Design review of a minibinder against an Aliiglaciecola DUF3293 domain-containing protein

Target, the DUF3293 domain-containing protein from Aliiglaciecola: MSIDPELLAAYKNAEYVVFSDGCFSDLTTKQQLAILVDKPSRRLQALMEKKHCKQAAFITAYNPHSVAMTESENLIAQAKLIKLLHNMGLEFIEGVGRDPQRLWPEEKSVLVLNISKQQALNLARQFRQNAIVWIEADGIGKLLLLDDQSQ

Starting binder: MKTKEEIYQEVGKRVFKQLQKEGYKVRLSVYKKLAYGKMPKLYEEMDKEGKSPEEKEEELFKLALKEIKKAQ

A model of the two together, with the target as the first chain:
Amino acid sequence: MSIDPELLAAYKNAEYVVFSDGCFSDLTTKQQLAILVDKPSRRLQALMEKKHCKQAAFITAYNPHSVAMTESENLIAQAKLIKLLHNMGLEFIEGVGRDPQRLWPEEKSVLVLNISKQQALNLARQFRQNAIVWIEADGIGKLLLLDDQSQ
Amino acid sequence: MKTKEEIYQEVGKRVFKQLQKEGYKVRLSVYKKLAYGKMPKLYEEMDKEGKSPEEKEEELFKLALKEIKKAQ
Repeated sequence: MSIDPELLAAYKNAEYVVFSDGCFSDLTTKQQLAILVDKPSRRLQALMEKKHCKQAAFITAYNPHSVAMTESENLIAQAKLIKLLHNMGLEFIEGVGRDPQRLWPEEKSVLVLNISKQQALNLARQFRQNAIVWIEADGIGKLLLLDDQSQ
Repeated sequence: MKTKEEIYQEVGKRVFKQLQKEGYKVRLSVYKKLAYGKMPKLYEEMDKEGKSPEEKEEELFKLALKEIKKAQ
């Protein structure tokens, strides 16, 4: 499996934003926590400690196989992902994957807490995603590429 | 008055909707390359010319449609 180098660069440079309501009481309104690939984040570490979370995954159902879908199709797919997470009993926090310069449309996403790496990869494969961002207790997001998108 | 960010977000959504309506497959890598290449160049030219946000949106939309269709 190979991924377009430009798409890979976009994944590595994107902001994976978590909408952290009440998880950081030092701010007055909805806080945004941006996860940057391979960058340590004390705020992400603190969020995970507060949630008693040792591992998490940032996942979207938007734009399967990196082919653009309509907004309505993407919202339907994302709703299916969220419903599946509820049925699995997994806690999640809503977010977006976005361009740092806002030049391409953002993708609604979720940070799924206390999910195993295998569960996260299975979900991403089910929703035909090329990559996820994997986070462990150190608060560093790692890009994991899915290995069978050629299908 | 729409900001630059709002213009770009709307252009992308309109492009994806229109191309899918016409039966085209839009690879995100192609769109992202335009968003970092030809689209900002055109935006800057139109901004220097004093074009309205609506004119900028429409011209970026036309450019993206044209370029993606050429890449098919």

Every structure and effect described here was predicted, and none was measured.

The first candidate made two mutations in the starting binder, F16->Y and V26->F. F16, in helix 1, lay against the target's A68 and P105, while V26, in the following loop, touched A68 and shared a backbone hydrogen bond with it. Computed binding went down sharply, and no reliable complex emerged. An added hydroxyl and a much larger side chain may have crowded the surface around the target's A68, though either could have been responsible. The starting design remained the parent, the best design so far and the basis for the next candidate.

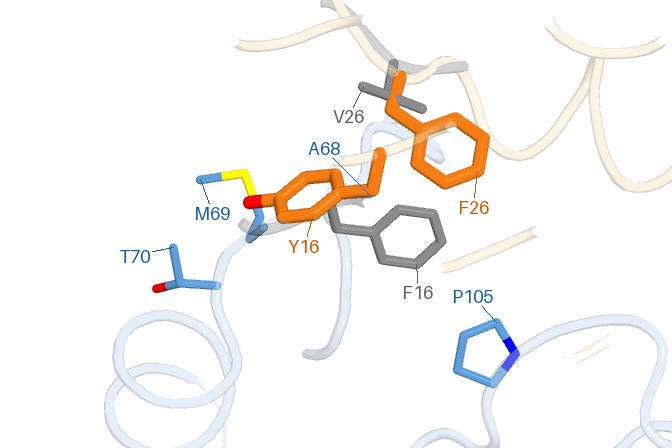
F16->Y and V26->F beside target A68, M69, T70 and P105, with old side chains in gray, new ones in orange and target residues in blue. Each close-up shows one of several predicted models, with close polar atoms joined by dashes; the text counts only contacts that most of the models share.

Next came Q9->L, K17->V and K33->D. Q9, in helix 1, hydrogen-bonded to the target backbone at R102, W104 and E106. K17 grazed the target's T70, and K33, in helix 2, formed a salt bridge with the target's E6. The result was a steep drop in computed binding, with no dependable pose. Leucine cannot make side-chain hydrogen bonds, and aspartate would put a negative charge near E6, so there were two plausible causes.

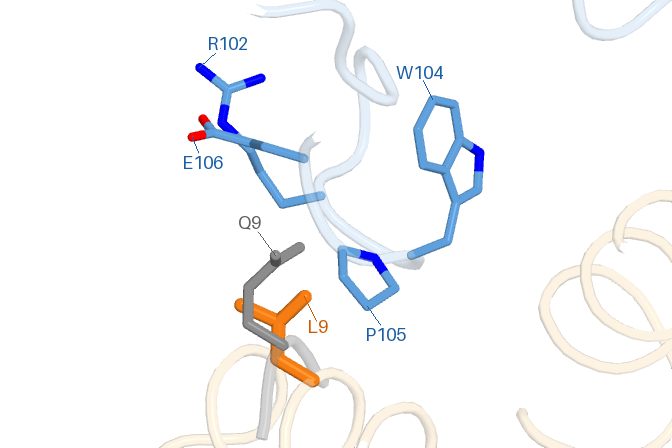
Q9->L beside target R102, W104, P105 and E106.

Another candidate combined E5->K, V26->I and K33->P. E5, early in helix 1, rested against the target's R102, V26 paired with its A68, and K33 bridged to its E6. Computed binding went down. I26 kept the valine's contacts. K5 touched the target's Q101 and hydrogen-bonded to its P100 backbone, but brought a positive charge close to R102. P33 still touched E6 without the salt bridge, and the binder's Q9 lost its bonds to the target backbone. Poorer charge pairing and a proline within a helix probably outweighed the new contacts.

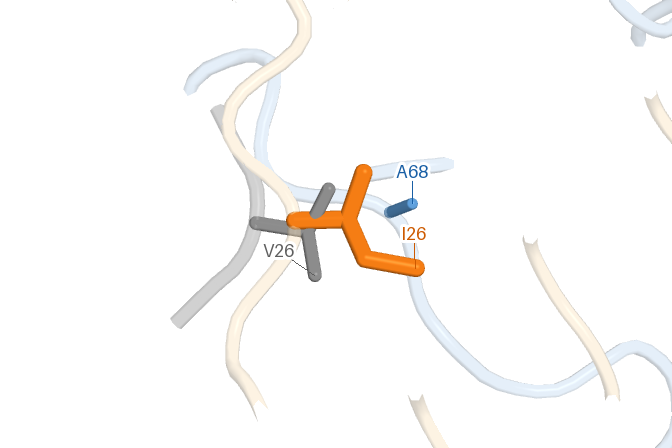
V26->I beside target A68.

Y31->M was paired with A71->E. Y31, in helix 2, leaned on the target's W104, whereas the binder's A71, in helix 3, had no lasting contact. Computed binding held about level, and the parent was kept. M31 touched the target's L103 instead, and the new glutamate stayed out of the interface. The binder's Q9 lost its bonds to the target backbone, while its Y8 and K32 picked up the target's Q101 and L7. One set of contacts apparently compensated for another.

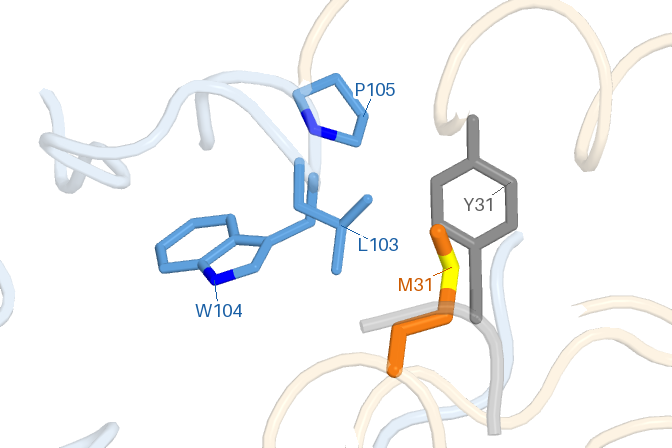
Y31->M beside target L103, W104 and P105.

The mutations K4->Q, Q9->Y and K33->Q followed. K4 had no regular partner, Q9 bonded to the backbone of the target loop around W104, and K33 paired with the target's E6. Computed binding went far down, and the binder could not be placed with confidence. Tyrosine may have been too bulky for the glutamine's site, and Q33 lacked the charge for a salt bridge, but these effects were not separated.

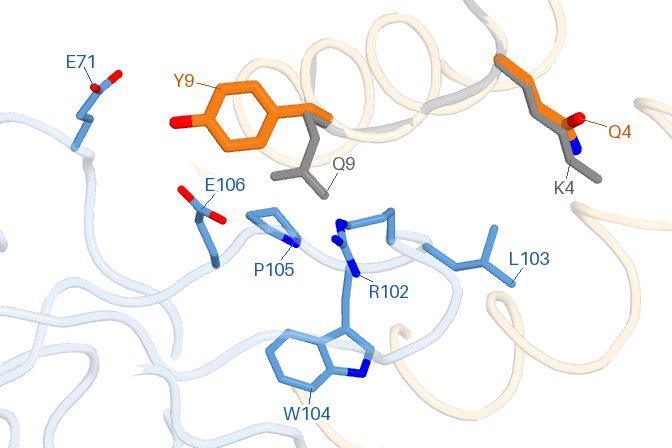
Q9->Y and K4->Q, with target E71 and the stretch from R102 to E106.

In helix 2, K32->R and A35->T were tried together. K32 lay against the target's A10 and W104, and A35 against its L103. This pair sent computed binding down heavily and left the pose uncertain. Arginine keeps the charge but has a broader tip, while threonine adds a branch and suits helices less well than alanine. Either might have disturbed a close fit.

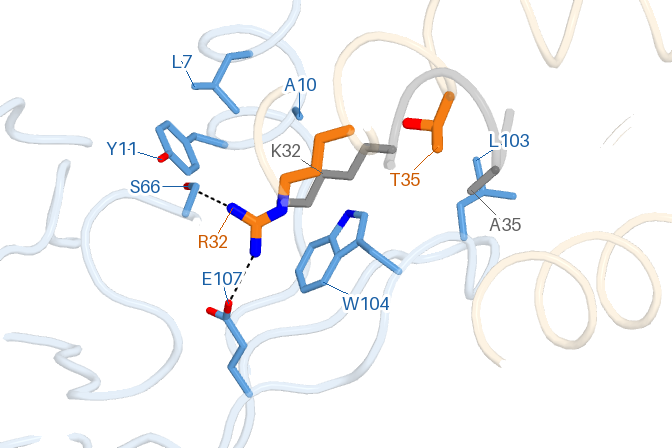
K32->R and A35->T near target L7, A10, L103 and W104.

The next candidate carried E5->Q, L28->I and Y36->G. E5 touched the target's R102. L28, at the start of helix 2, nestled among the target's N63, S66 and A68 and made a backbone hydrogen bond with S66. Y36 hydrogen-bonded to the target's D99 and lay along its Q101 and L103. Computed binding went down by a wide margin, without a trustworthy complex. Glycine removed all of the tyrosine's side-chain contacts, and isoleucine's branch near the backbone may have fitted poorly at position 28.

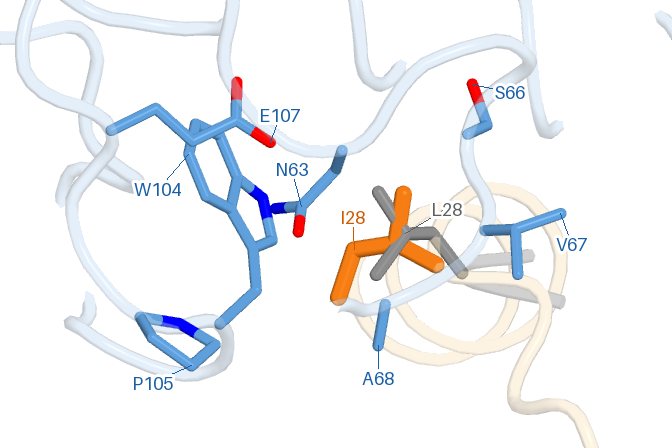
L28->I near target N63, S66, V67 and A68.

K13->F was then made alone, at a helix 1 position that only brushed the target's E71 and P105. Computed binding went down severely, and no convincing pose was found. The lysine's slight contacts did not explain so large an effect, although losing a positive charge near the target's E71 may have contributed.

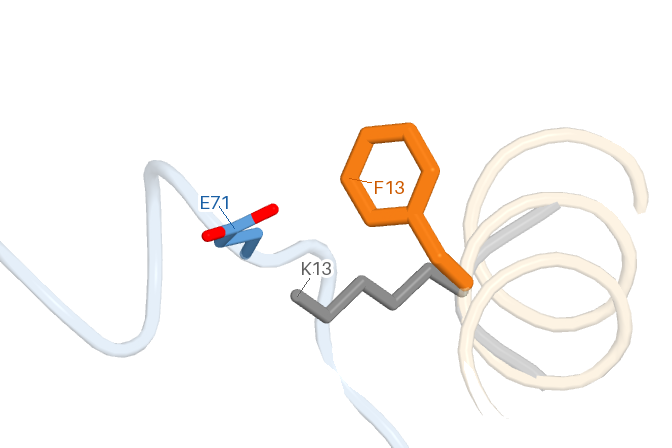
K13->F beside target E71.

E5->N, K25->D and L28->E came as a set. E5 touched the target's R102, K25 in the binder's loop touched its V67, and L28 sat among its N63, S66 and A68. Again computed binding went far down, with the placement unresolved. The likeliest problem was putting a charged glutamate where leucine had fitted closely, though the shorter side chains at 5 and 25 could also have cost contact.

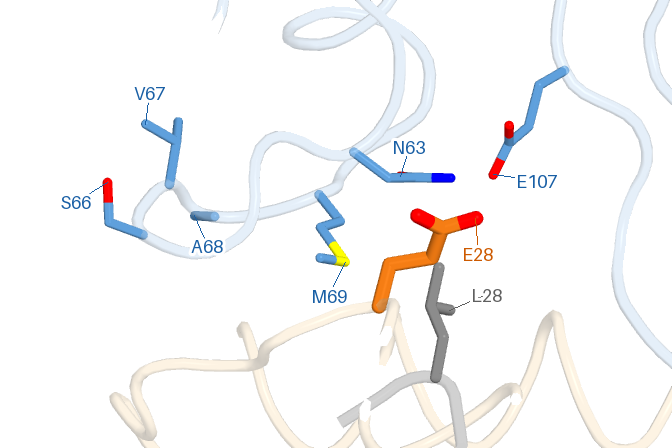
L28->E near target N63, S66, A68 and E107.

A further candidate combined E5->D, V26->A and R27->F. E5 met the target's R102, V26 lay against its A68, and R27, also in the binder's loop, skimmed its S66. A large fall in computed binding followed, and the complex was too uncertain to interpret. Alanine would cover less of A68, and phenylalanine might have unsettled the loop, but no single mutation could be blamed.

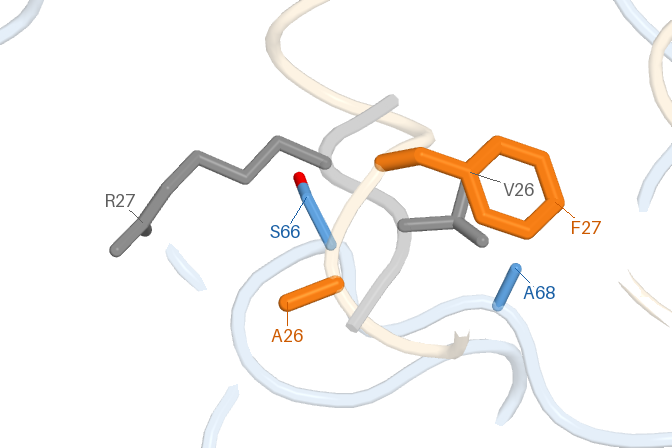
V26->A and R27->F beside target S66 and A68.

K13->F returned, this time with K17->D and S29->G. K13 had lightly touched the target's E71 and P105, and K17 its T70, while S29 in helix 2 hydrogen-bonded to the target's D4. Computed binding went up greatly, and this candidate became the parent. F13 now settled against E71 and P105, D17 still only grazed T70, and G29 lay loosely near the target's D4, E6 and L7. An aromatic ring is a good partner for proline, yet K13->F alone had lowered computed binding. The gain therefore seemed to need one or both companions, perhaps because glycine gave helix 2 room to adjust.

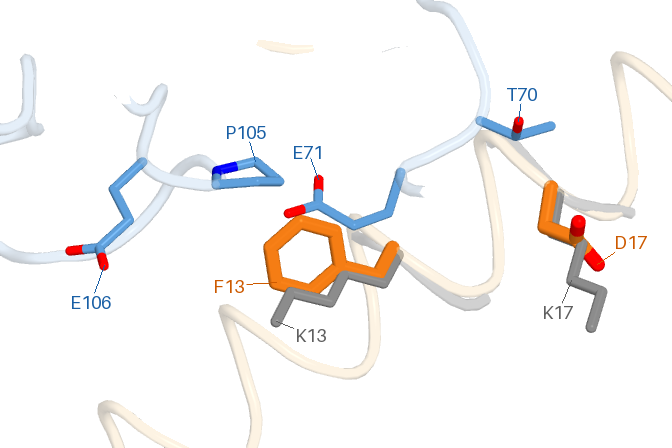
K13->F and K17->D near target T70, E71, P105 and E106.

On this parent, K56->I altered a helix 3 residue with no persistent target contact. Computed binding scarcely moved. The isoleucine also stayed clear of the target, which probably explained the indifference, and it was not carried forward.

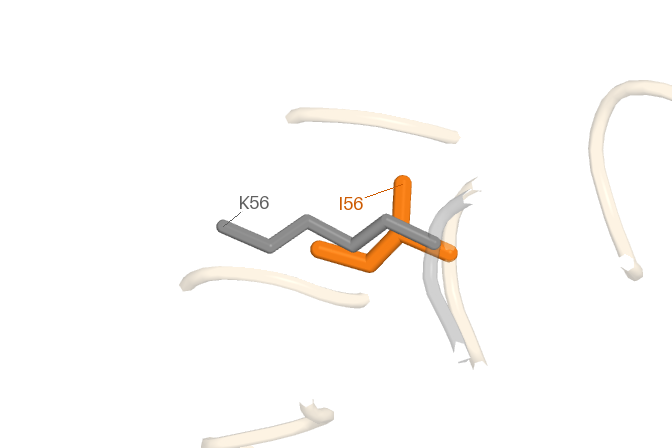
K56->I, with no target residue close enough to be drawn.

Y31->M was next combined with Y36->H. In this parent Y31 touched the target's W104 and P105, and Y36 still engaged its D99, Q101 and L103. Computed binding went down markedly. The binder shifted, with M31 on the target's L103 and H36 lying against its A9 and A10 and hydrogen-bonding to its N13. The binder's K33 found a salt bridge with the target's D4, but its Q9 lost the bonds to target R102 and W104. Since Y31->M had been tolerated earlier, the shorter histidine was the stronger suspect, although the parent had changed in between.

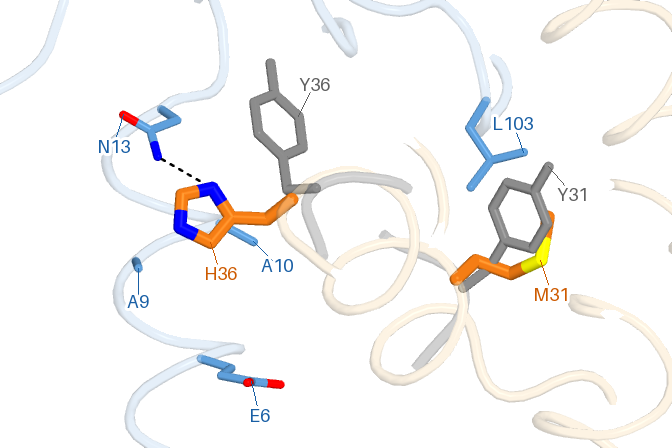
Y36->H and Y31->M near target E6, A9, A10, N13 and L103, with the parent overlaid on the candidate's pose.

Y36->R replaced the same tyrosine on its own, at the site bordered by the target's D99, Q101 and L103. Computed binding went up, making this the new parent. R36 left those partners, formed a salt bridge with the target's E6 and lay against its W104. The binder's A35 also moved from target L103 to W104, while its Q9 gave up contact with target P105 and E106. Arginine's length and positive charge probably let it engage both an acid and an aromatic ring, which neither glycine nor histidine could readily do.

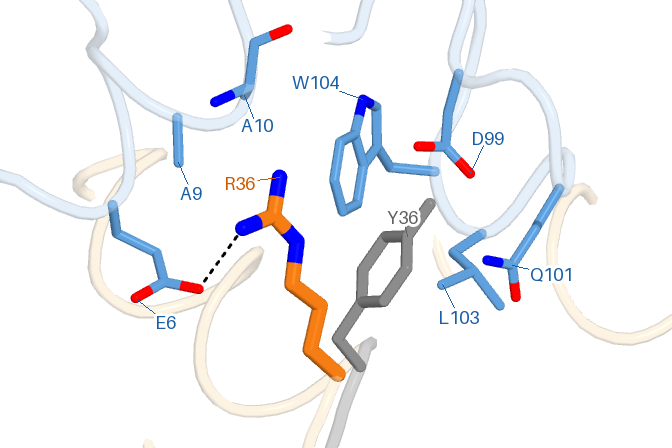
Y36->R among target E6, D99, Q101, L103 and W104.

R27->P changed a binder loop residue that made only glancing contact with the target's S66 and V67. Computed binding was essentially unchanged, so arginine stayed. Proline kept the same faint contacts, suggesting that the loop tolerated stiffening here and that the charge added little.

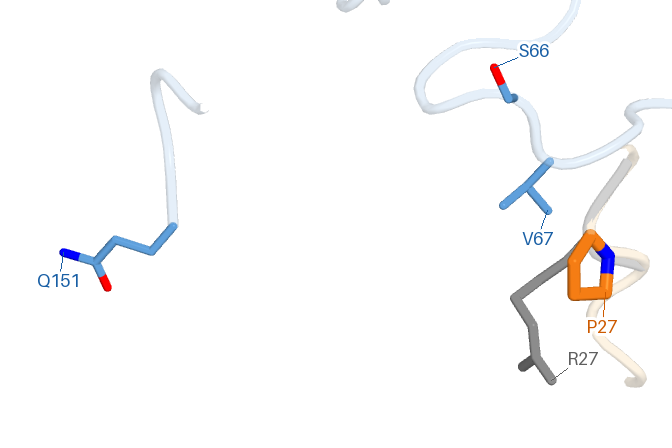
R27->P near target S66, V67 and Q151.

Q18->R was made in helix 1, where the glutamine had no consistent target partner. Computed binding went down a long way. R18 found no partner either, but the interface rearranged. The binder's E5 left the target's R102, its Q9 traded backbone bonds at target R102 and W104 for one at Q101, and its F13 gained contact with R102 and W104. The effect appeared to be indirect, and the contacts did not reveal its cause.

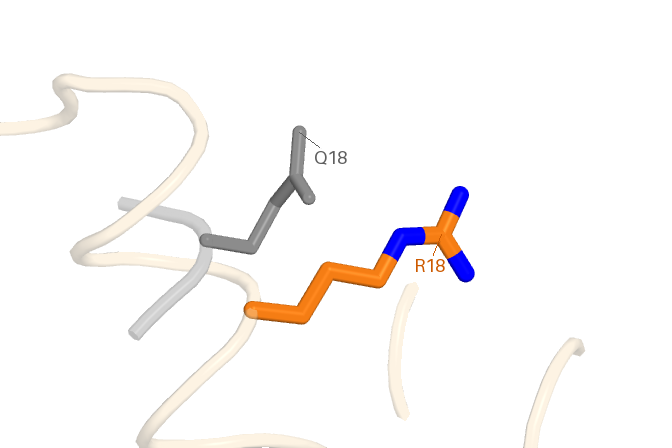
Q18->R, with the parent overlaid on the candidate's pose and no target residue close enough to be drawn.

Q20->V was tested with M46->L. Q20, late in helix 1, touched the target's M69 and T70 and hydrogen-bonded to its T70 backbone and E73. M46, in helix 2, had no steady contact. Computed binding went up, and both mutations passed into the parent. V20 gave up the hydrogen bonds and sat against the target's A68, M69 and T70, and the binder's K21 now reached T70. L46 stayed out of contact. A shorter side chain at 20 may have seated the helix better, though leucine could have helped through the binder's own fold.

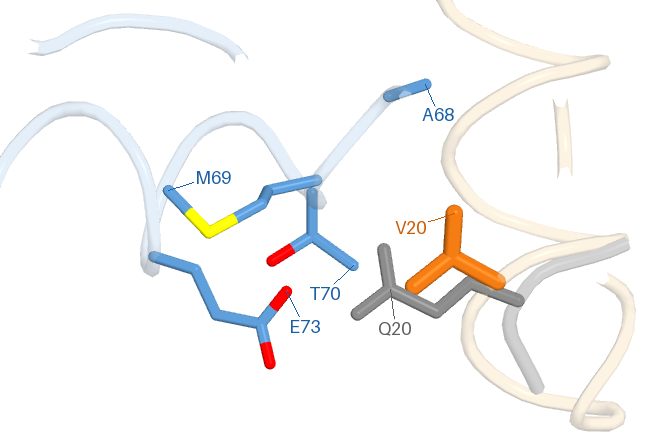
Q20->V beside target A68, M69, T70 and E73.

V20->N then exchanged the valine lying on the target's A68, M69 and T70 for a polar residue of similar size. Computed binding stayed about the same, and valine was retained. N20 kept contact with M69 and T70 and hydrogen-bonded to the A68 backbone, while the binder's K21 lost T70. Compactness may thus have mattered more here than hydrophobicity.

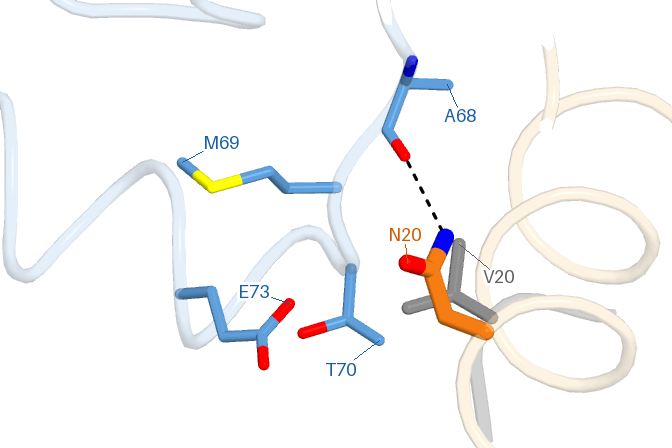
V20->N beside target A68, M69, T70 and E73.

E5->Q, now made alone, removed the charge from the residue resting on the target's R102. There was no appreciable change in computed binding, and the parent stood. Q5 kept the contact, suggesting that it did not need a negative charge. In hindsight, this pointed to L28->I or Y36->G as the trouble in the earlier candidate containing E5->Q.

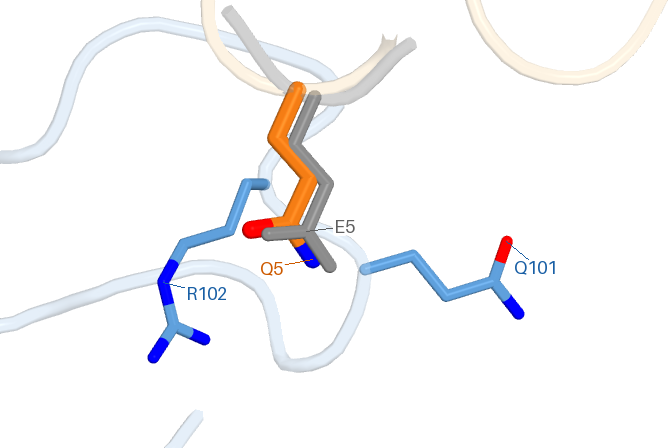
E5->Q beside target Q101 and R102.

The best design overall carried K13->F, K17->D, Q20->V, S29->G, Y36->R and M46->L. It had a confidently predicted interface and computed binding far above that of the start.

Final binder: MKTKEEIYQEVGFRVFDQLVKEGYKVRLGVYKKLARGKMPKLYEELDKEGKSPEEKEEELFKLALKEIKKAQ

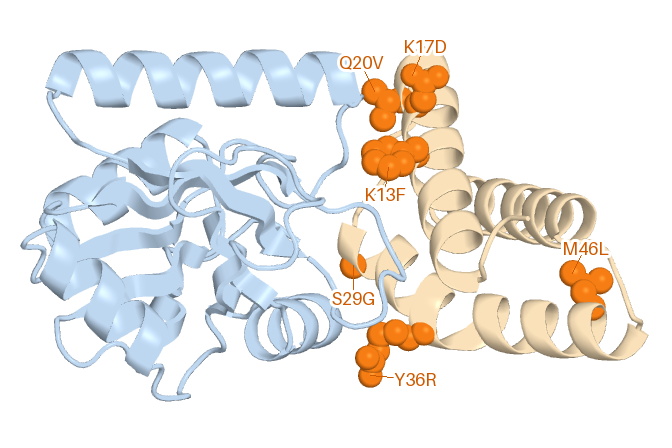
The final complex, with the target in pale blue, the binder in pale orange and the side chains that differ from the start as orange spheres.

The predictions favored a binder that held two target loops along with the target's E6. Against the loop from N63 to T70, the binder's V26 and L28 supplied backbone hydrogen bonds and aliphatic contact, supported by F16 and K25, and position 20 took a compact valine or asparagine. Against the loop from R102 to P105, the binder's Q9 bonded to the backbone, Y8 covered target L103, and Y31, K32, A35 and R36 gathered around target W104. F13 was favored on the target's P105, but only in the company of D17 and G29. Near the target's E6, positive side chains were preferred, with the clearest evidence for the binder's R36.

The predictions argued against lysine at binder position 5, glycine or histidine at 36, and replacing Q9, L28 or K33. They also discouraged large size changes at 26 and extra bulk at 16, 32 or 35. All of those warnings came from combined mutations and remained tentative. Glutamine at 5, proline at 27 and isoleucine at 56 were tolerated, but Q18->R showed that even a position without target contact could sharply lower computed binding.